User: The target is the archaeal thiamine biosynthesis protein ThiS: MRVLVGLVPERTEREVVLPDRATGLELLRVLGRAPDVHILTRGDTPVPLDTPLEDGERVRVISVVSGGLA

The starting nanobody, numbered sequentially, is: QVQLQESGGGLVQAGSSLRLACAATGSVFGIIFMGWYRQAPGKQRGMVAIIDSKGVTAYADSVKGRFTISRDNAKNTVYLQMNSLKPEDTATYYCHALRRGSPSDDLDYEHYWGQGTQVTVSS

Predicted structure:
């Protein structure tokens, strides 16, 4: 299956090919992104990382660590 | 500008419970997520739980079944109920809010952090 992934703060979009029934954990692994410091969203709704993704859907991966406190 | 105020941290024994609260004030209109992150000494800050304005939640695997995030939209406050605490839960817990910046730019996000509240779980 294929998903469209918006990367924040990078402000890029990528098409990522995944196995059928892949979850956000698999997506983050392919992207080389640690799950503890990224939020996966559909629009303004968080997606639990163990939730299966759907073919052709658009999601965002938001990095949280770059905006942290000093 | 959003200000976040945490409360509820402390020193407890393993197996105990604590409830954290985080009140958001200021420009709270446009907050899409609120949540809790934690950082132990020498480790990277990591997600514990997040909740959206509709009450949809996501948790780190290490806390599923033990921690519950909830929110009171009228008070712009989120809570983290932490049950069955373990020494490995010892960390500074930070409240986080994600706010949409520009309505016309769906990649424009603003991050806000509290000052942190210490949770220490002794064996």
């Amino acid at each position: 299956m294929r998903v469209l992934v918006g990367l924040v703060p990078e402000r890029t979009e990528r098409e990522v090919v995944l196995p059928d029934r892949a979850t956000g954990l698999e997506l983050l692994r392919v992207l080389g992104r640690a799950p503890d410091v990224h939020i996966l969203t559909r629009g303004d709704t968080p997606v639990p990382l163990d939730t299966p993704l759907e073919d052709g859907e658009r999601v965002r991966v938001i990095s949280v660590v770059s905006g942290g406190l000093a | 500008q959003v200000q976040l105020q945490e409360s509820g941290g402390g020193l407890v024994q393993a197996g105990s419970s604590l409830r954290l609260a985080c009140a958001a004030t200021g420009s709270v209109f446009g907050i899409i997520f609120m949540g809790w992150y934690r950082q132990a000494p020498g480790k990277q800050r990591g997600m514990v739980a997040i909740i959206d304005s509709k009450g949809v939640t996501a948790y780190a695997d290490s806390v599923k079944g033990r921690f519950t995030i909830s929110r009171d939209n009228a008070k712009n406050t989120v809570y983290l109920q932490m049950n069955s605490l373990k020494p490995e839960d010892t960390a500074t817990y930070y409240c986080h809010a994600l706010r949409r910046g520009s309505p016309s730019d769906d990649l424009d996000y603003e991050h806000y952090w509290g000052q942190g509240t210490q949770v220490t779980v002794s064996s």

Model: All structures and binding outcomes here are computed predictions, and none is measured.

User: What does Lys54Arg + Asp106Pro do to the binder?

Model: Predicted affinity increases. In CDR2, Lys54 has no stable partner, while the longer arginine hydrogen-bonds to target Thr45. In CDR3, proline gives up salt bridges to target Arg58 and Arg60, but may compensate by stiffening the loop. Neither mutation can be credited alone, and both enter the template, the best design so far.

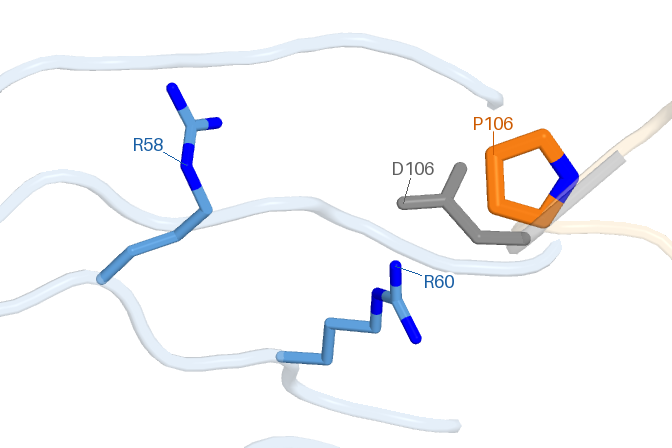
Asp106Pro near target Arg58 and Arg60, with the old side chain gray, the new one orange and target residues blue. Here and below, any dashes link polar atoms that lie close in one sampled model; a bond that most other predictions lack is treated as absent in the text.

User: What about Phe33Trp in CDR1?

Model: Predicted affinity decreases. Phe33 lies across target Ile39, Thr41, Asp44, Thr45 and Pro46. Tryptophan reaches Ile62 but leaves Asp44 and Thr45, and binder Val56 slips off Pro46. The larger ring probably crowds this patch, so Phe33 stays.

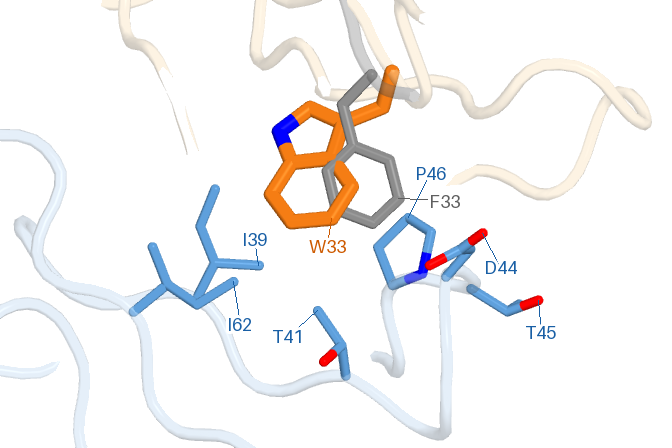
Phe33Trp among target Ile39, Thr41, Asp44, Thr45, Pro46 and Ile62.

User: And Ile32Tyr + Asp105Arg?

Model: This step is far inferior by the score, with no reliable placement of the binder. In the template, Ile32 rests against target Asp44, and Asp105 forms a salt bridge with target Arg11. Arginine at 105 would turn that attraction into repulsion, though the bulkier tyrosine may also contribute.

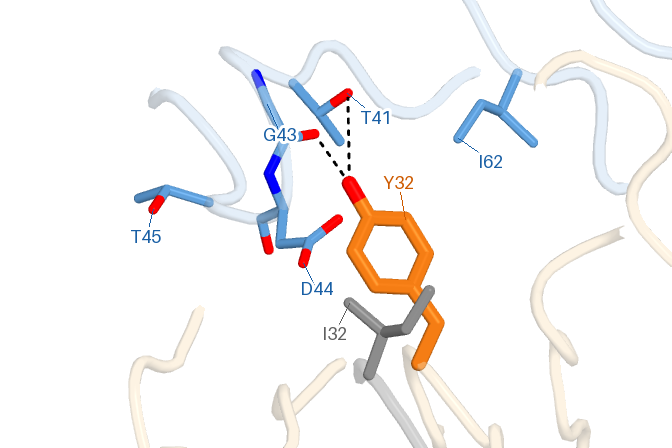
Ile32Tyr near target Thr41, Gly43, Asp44 and Thr45.

User: How does Ile32Val + Ala58Val fare?

Model: Predicted affinity is about the same. Val32 still meets target Asp44, and Val58 in CDR2 extends alanine's contact with target Pro48 to Pro46 and Val47. CDR3 gains some contacts, but its His96 loses target Val64. The changes may offset each other, and neither mutation is kept.

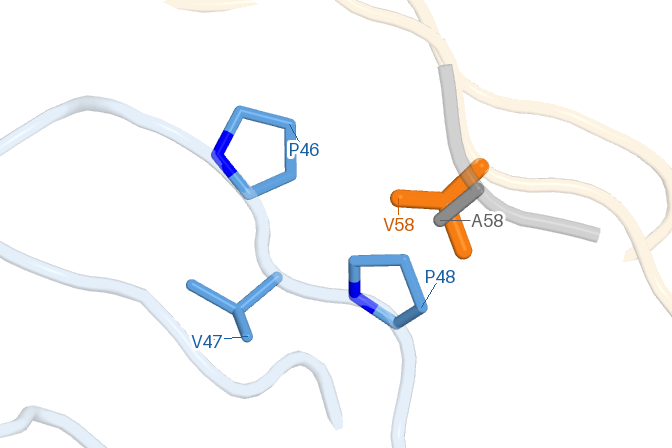
Ala58Val beside target Pro46, Val47 and Pro48.

User: What happens with Ile50Tyr + Asp108Glu?

Model: Predicted affinity is lower. Tyr50 in CDR2 touches target Ile39 and Pro46 as isoleucine does, but binder Phe33 and Val56 lose contacts, suggesting that the ring displaces its neighbors. In CDR3, Asp108 has a salt bridge to target Arg11, which the longer glutamate only grazes despite its identical charge.

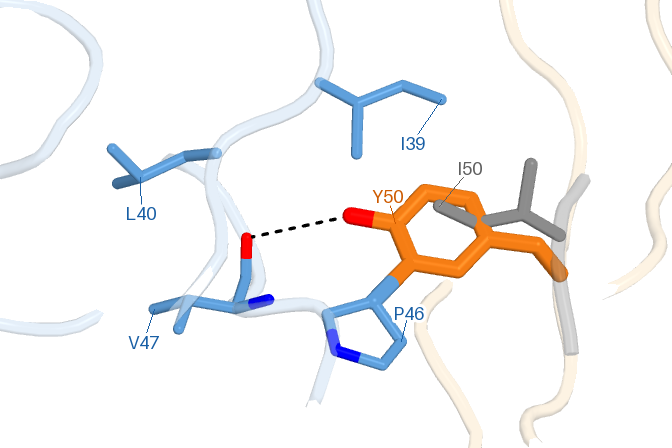
Ile50Tyr near target Ile39, Leu40, Pro46 and Val47.

User: And Ile50Val + Asp108Asn?

Model: The pair is inferior by the score. Valine, one carbon shorter, no longer holds target Ile39 or Pro46. Neutral asparagine cannot form the salt bridge to target Arg11, and the adjacent binder Leu107 loses Val8 and Arg11. Either site could account for the decline.

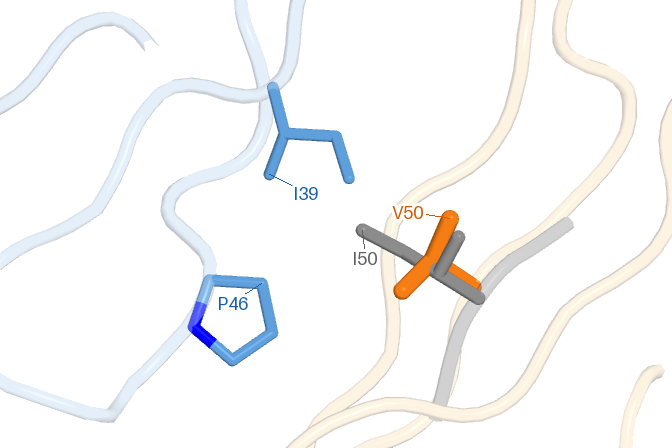
Ile50Val facing target Ile39 and Pro46.

User: What does Phe33Thr + Arg54His give?

Model: A decrease in predicted affinity. Small, polar threonine retains only target Pro46 from phenylalanine's patch, giving up hydrophobic Ile39. Histidine loses arginine's hydrogen bond to target Thr45, perhaps for lack of reach. The binder's Asp108 also loses its bridge to Arg11.

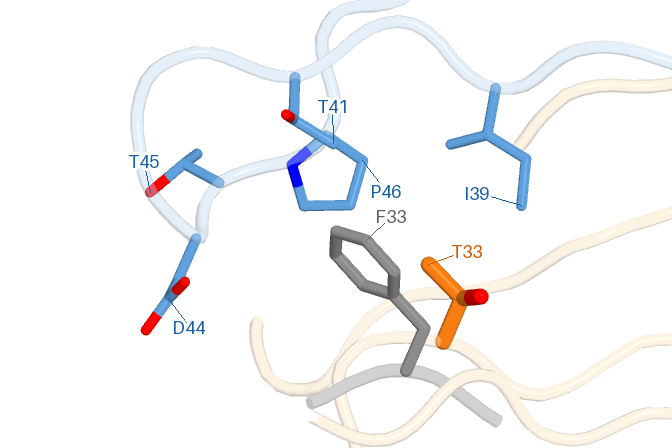
Phe33Thr by target Ile39, Thr41, Asp44, Thr45 and Pro46.

User: How about Leu98Met + Asp105Glu, both in CDR3?

Model: Predicted affinity decreases. Methionine preserves leucine's contact with target Ile62, but Glu105 loses the salt bridge to target Arg11. As at position 108, the acid's length seems to matter as well as its charge, although methionine's flexibility could carry a cost too.

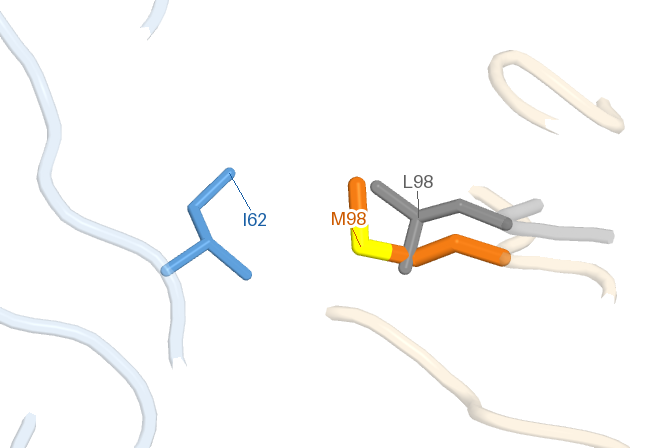
Leu98Met against target Ile62.

User: What about Arg100Thr + Tyr109Val?

Model: Predicted affinity is far lower, and the binding geometry becomes uncertain. In the template's CDR3, Arg100 forms a salt bridge with target Asp44, while Tyr109 covers target Val8 and Ile62 and hydrogen-bonds to Arg60. Threonine lacks the charge, and valine lacks both ring and hydroxyl, so two anchors plausibly go at once.

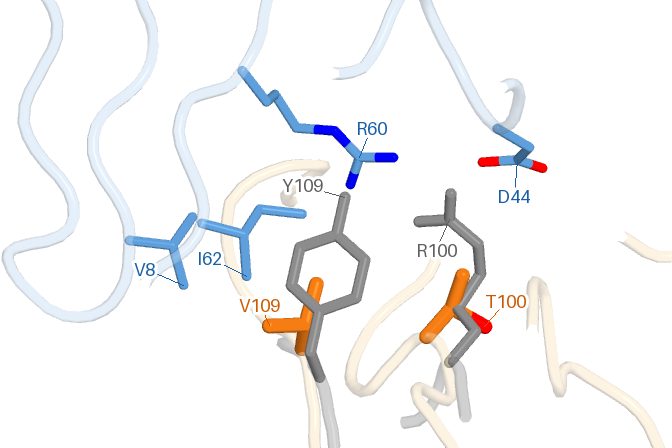
Arg100Thr and Tyr109Val near target Val8, Asp44, Arg60 and Ile62.

User: And Ile32Val + Val56Ile?

Model: This variant is inferior by the score and cannot be positioned with confidence. The template's Val56, in CDR2, sits against target Thr45 and Pro46. Since Val32 keeps its Asp44 contact in an earlier step, crowding by Ile56 is a reasonable but unproven suspect.

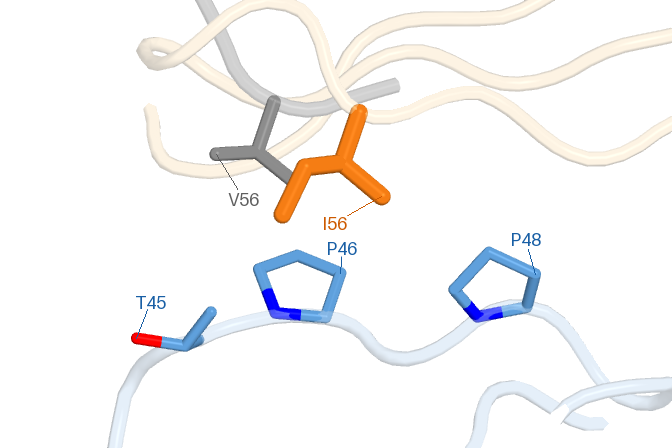
Val56Ile near target Thr45, Pro46 and Pro48.

User: What is the effect of Asp52Ser + Pro106Ala?

Model: Predicted affinity is lower. Ser52 in CDR2 keeps aspartate's contact with target Pro46, and Ala106 gains a backbone hydrogen bond to target Arg60. However, binder Arg54 loses Thr45 and Asp108 loses its Arg11 bridge. Aspartate and proline may help hold those nearby side chains in place.

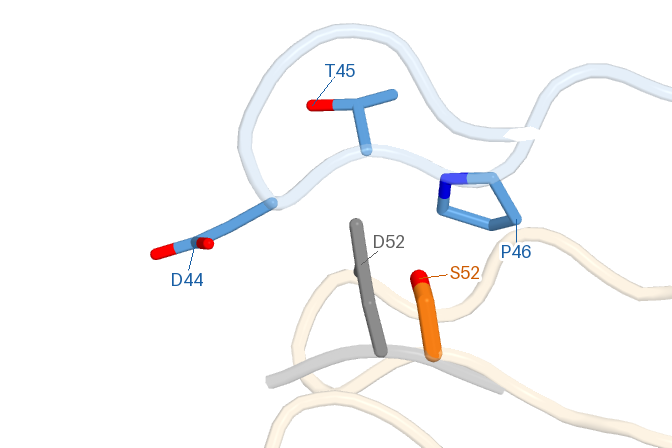
Asp52Ser beside target Asp44, Thr45 and Pro46.

User: What about Asp52His alone?

Model: Predicted affinity decreases sharply, and no dependable complex emerges. Asp52 lies directly against target Pro46, where an imidazole ring may not fit. Losing the negative charge could also unsettle CDR2.

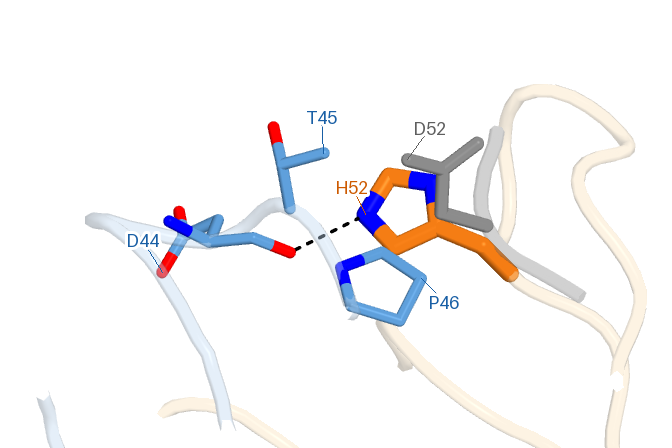
Asp52His beside target Asp44, Thr45 and Pro46.

User: How does Ile50Phe + Asp108Trp do?

Model: It is far inferior by the score, and its pose is unreliable. Phenylalanine adds bulk where Ile50 meets target Ile39 and Pro46, while tryptophan removes the charge that pairs with target Arg11. Their separate effects are unknown.

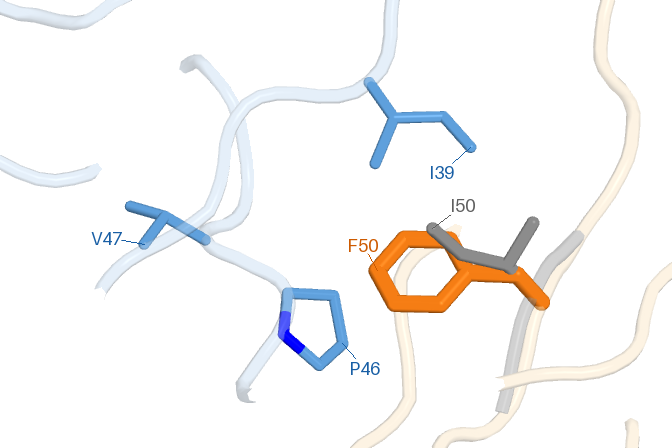
Ile50Phe overlaid on the template's pose, near target Ile39, Pro46 and Val47.

User: And Phe33Tyr + Asp108Asn?

Model: Predicted affinity is lower, with the binder's placement in doubt. Tyrosine would bring a hydroxyl into the partly hydrophobic patch around target Ile39 and Pro46, and asparagine again removes a negative charge beside target Arg11. Either might be responsible.

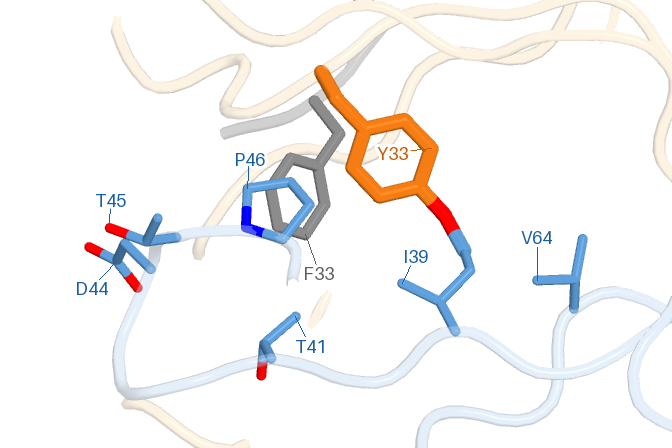
Phe33Tyr near target Ile39, Thr41, Asp44, Thr45, Pro46 and Val64.

User: What does Ala58Val + His111Asn do?

Model: Predicted affinity increases. Asn111 in CDR3 keeps histidine's contact with target Val64 and adds a hydrogen bond to the backbone of target Ser63. Val58 touches Pro46 as well as Pro48, and binder Leu107 gains Gly6 and Thr12. These gains apparently outweigh losing binder Lys64's salt bridge to target Asp50 and Val56's contact with Pro46. Neither mutation is tested alone, and both join the template.

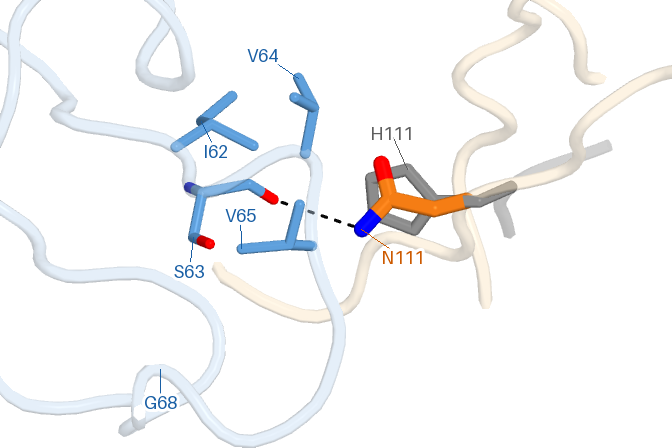
His111Asn near target Ile62, Ser63, Val64 and Val65.

User: How about Phe33Ile + Leu98Trp?

Model: The combination is inferior by the score. Ile33 keeps only Ile39 and Pro46 of phenylalanine's target partners. Trp98 touches target Ile62 as leucine does, but within CDR3, Leu107 loses Thr12 and Tyr109 loses its packing against Arg60. The template is unchanged.

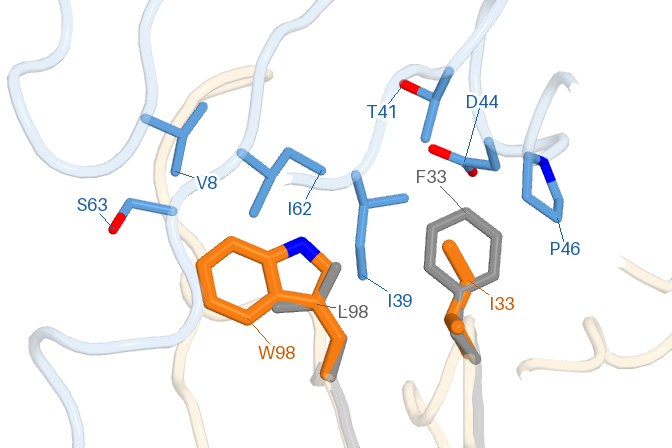
Phe33Ile and Leu98Trp near target Val8, Ile39, Thr41, Asp44, Pro46 and Ile62.

User: And Phe33Ile by itself?

Model: Predicted affinity is far higher, so Ile33 enters the template. It again touches only target Ile39 and Pro46, but binder Val56 regains Pro46 and Tyr109 gains a hydrogen bond to target Asp44. A compact hydrophobic side chain seems to preserve the useful packing while letting its neighbors settle. The comparison also shows that Trp98 is harmful alongside Ile33, probably through its bulk.

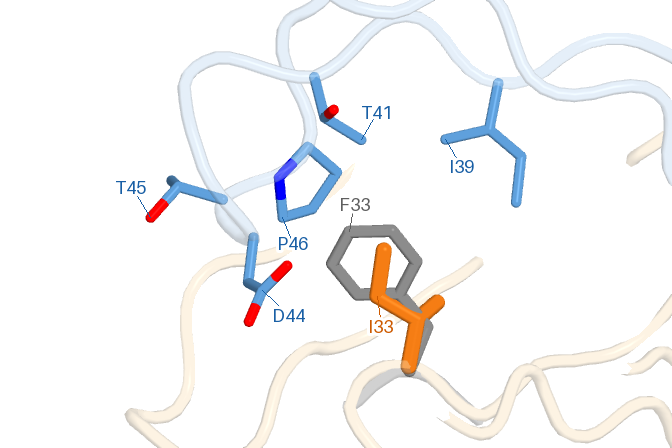
Phe33Ile by target Ile39, Thr41, Asp44, Thr45 and Pro46.

User: What about Ile32Tyr + His96Phe?

Model: Predicted affinity decreases. Tyr32 keeps contact with target Asp44 and adds a hydrogen bond to its backbone, while Phe96 reaches target Ile39 as well as Val64. Yet binder Tyr109 loses its hydrogen bond to Asp44 and its packing against Arg60. The new rings may gain their contacts at the expense of more valuable ones, and neither is kept.

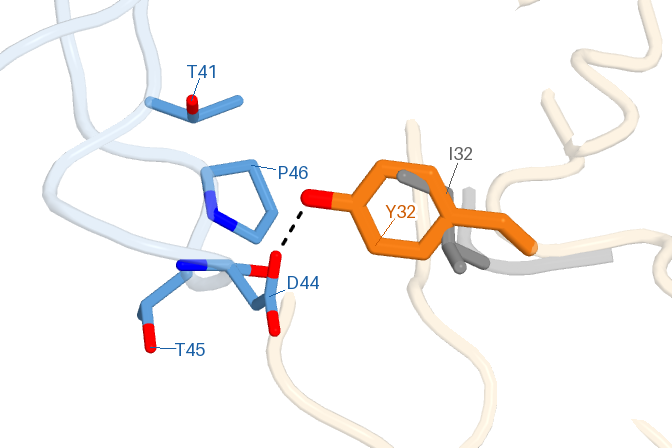
Ile32Tyr near target Thr41, Asp44, Thr45 and Pro46.

User: Which design is best overall, and what does this target want?

Model: The best carries Phe33Ile + Lys54Arg + Ala58Val + Asp106Pro + His111Asn. It is far superior to the start by the score, with a confidently predicted interface.

Its sequence is: QVQLQESGGGLVQAGSSLRLACAATGSVFGIIIMGWYRQAPGKQRGMVAIIDSRGVTVYADSVKGRFTISRDNAKNTVYLQMNSLKPEDTATYYCHALRRGSPSDPLDYENYWGQGTQVTVSS

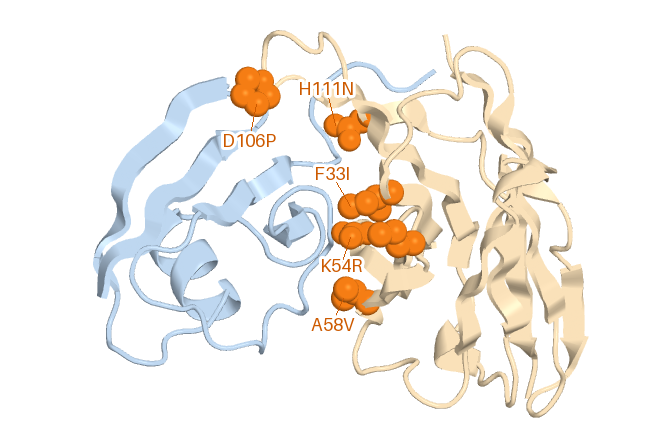
The final complex, with the target pale blue, the binder pale orange and side chains that differ from the start as orange spheres.

Around target Ile39 and Pro46 to Pro48, the predictions favor compact hydrophobic binder residues: isoleucine at 33 and 50, and valine at 56 and 58. Asp52 and Arg54 border this patch, with the arginine bonding to target Thr45.

In CDR3, they favor short acids at 105 and 108 for target Arg11, and Arg100 for target Asp44. Leu98, Leu107 and Tyr109 cover the strand surface formed by Val8, Arg60 and Ile62, with the tyrosine also hydrogen-bonding to Asp44 and Arg60. Asn111 offers a small polar partner for the target's Ser63 backbone.

The predictions argue against large rings at binder positions 33, 52 and 98. With less certainty, because those mutations come in pairs, they disfavor rings at 32 and 50, shortening Ile50, lengthening or removing the acids facing Arg11, and replacing Arg100 and Tyr109.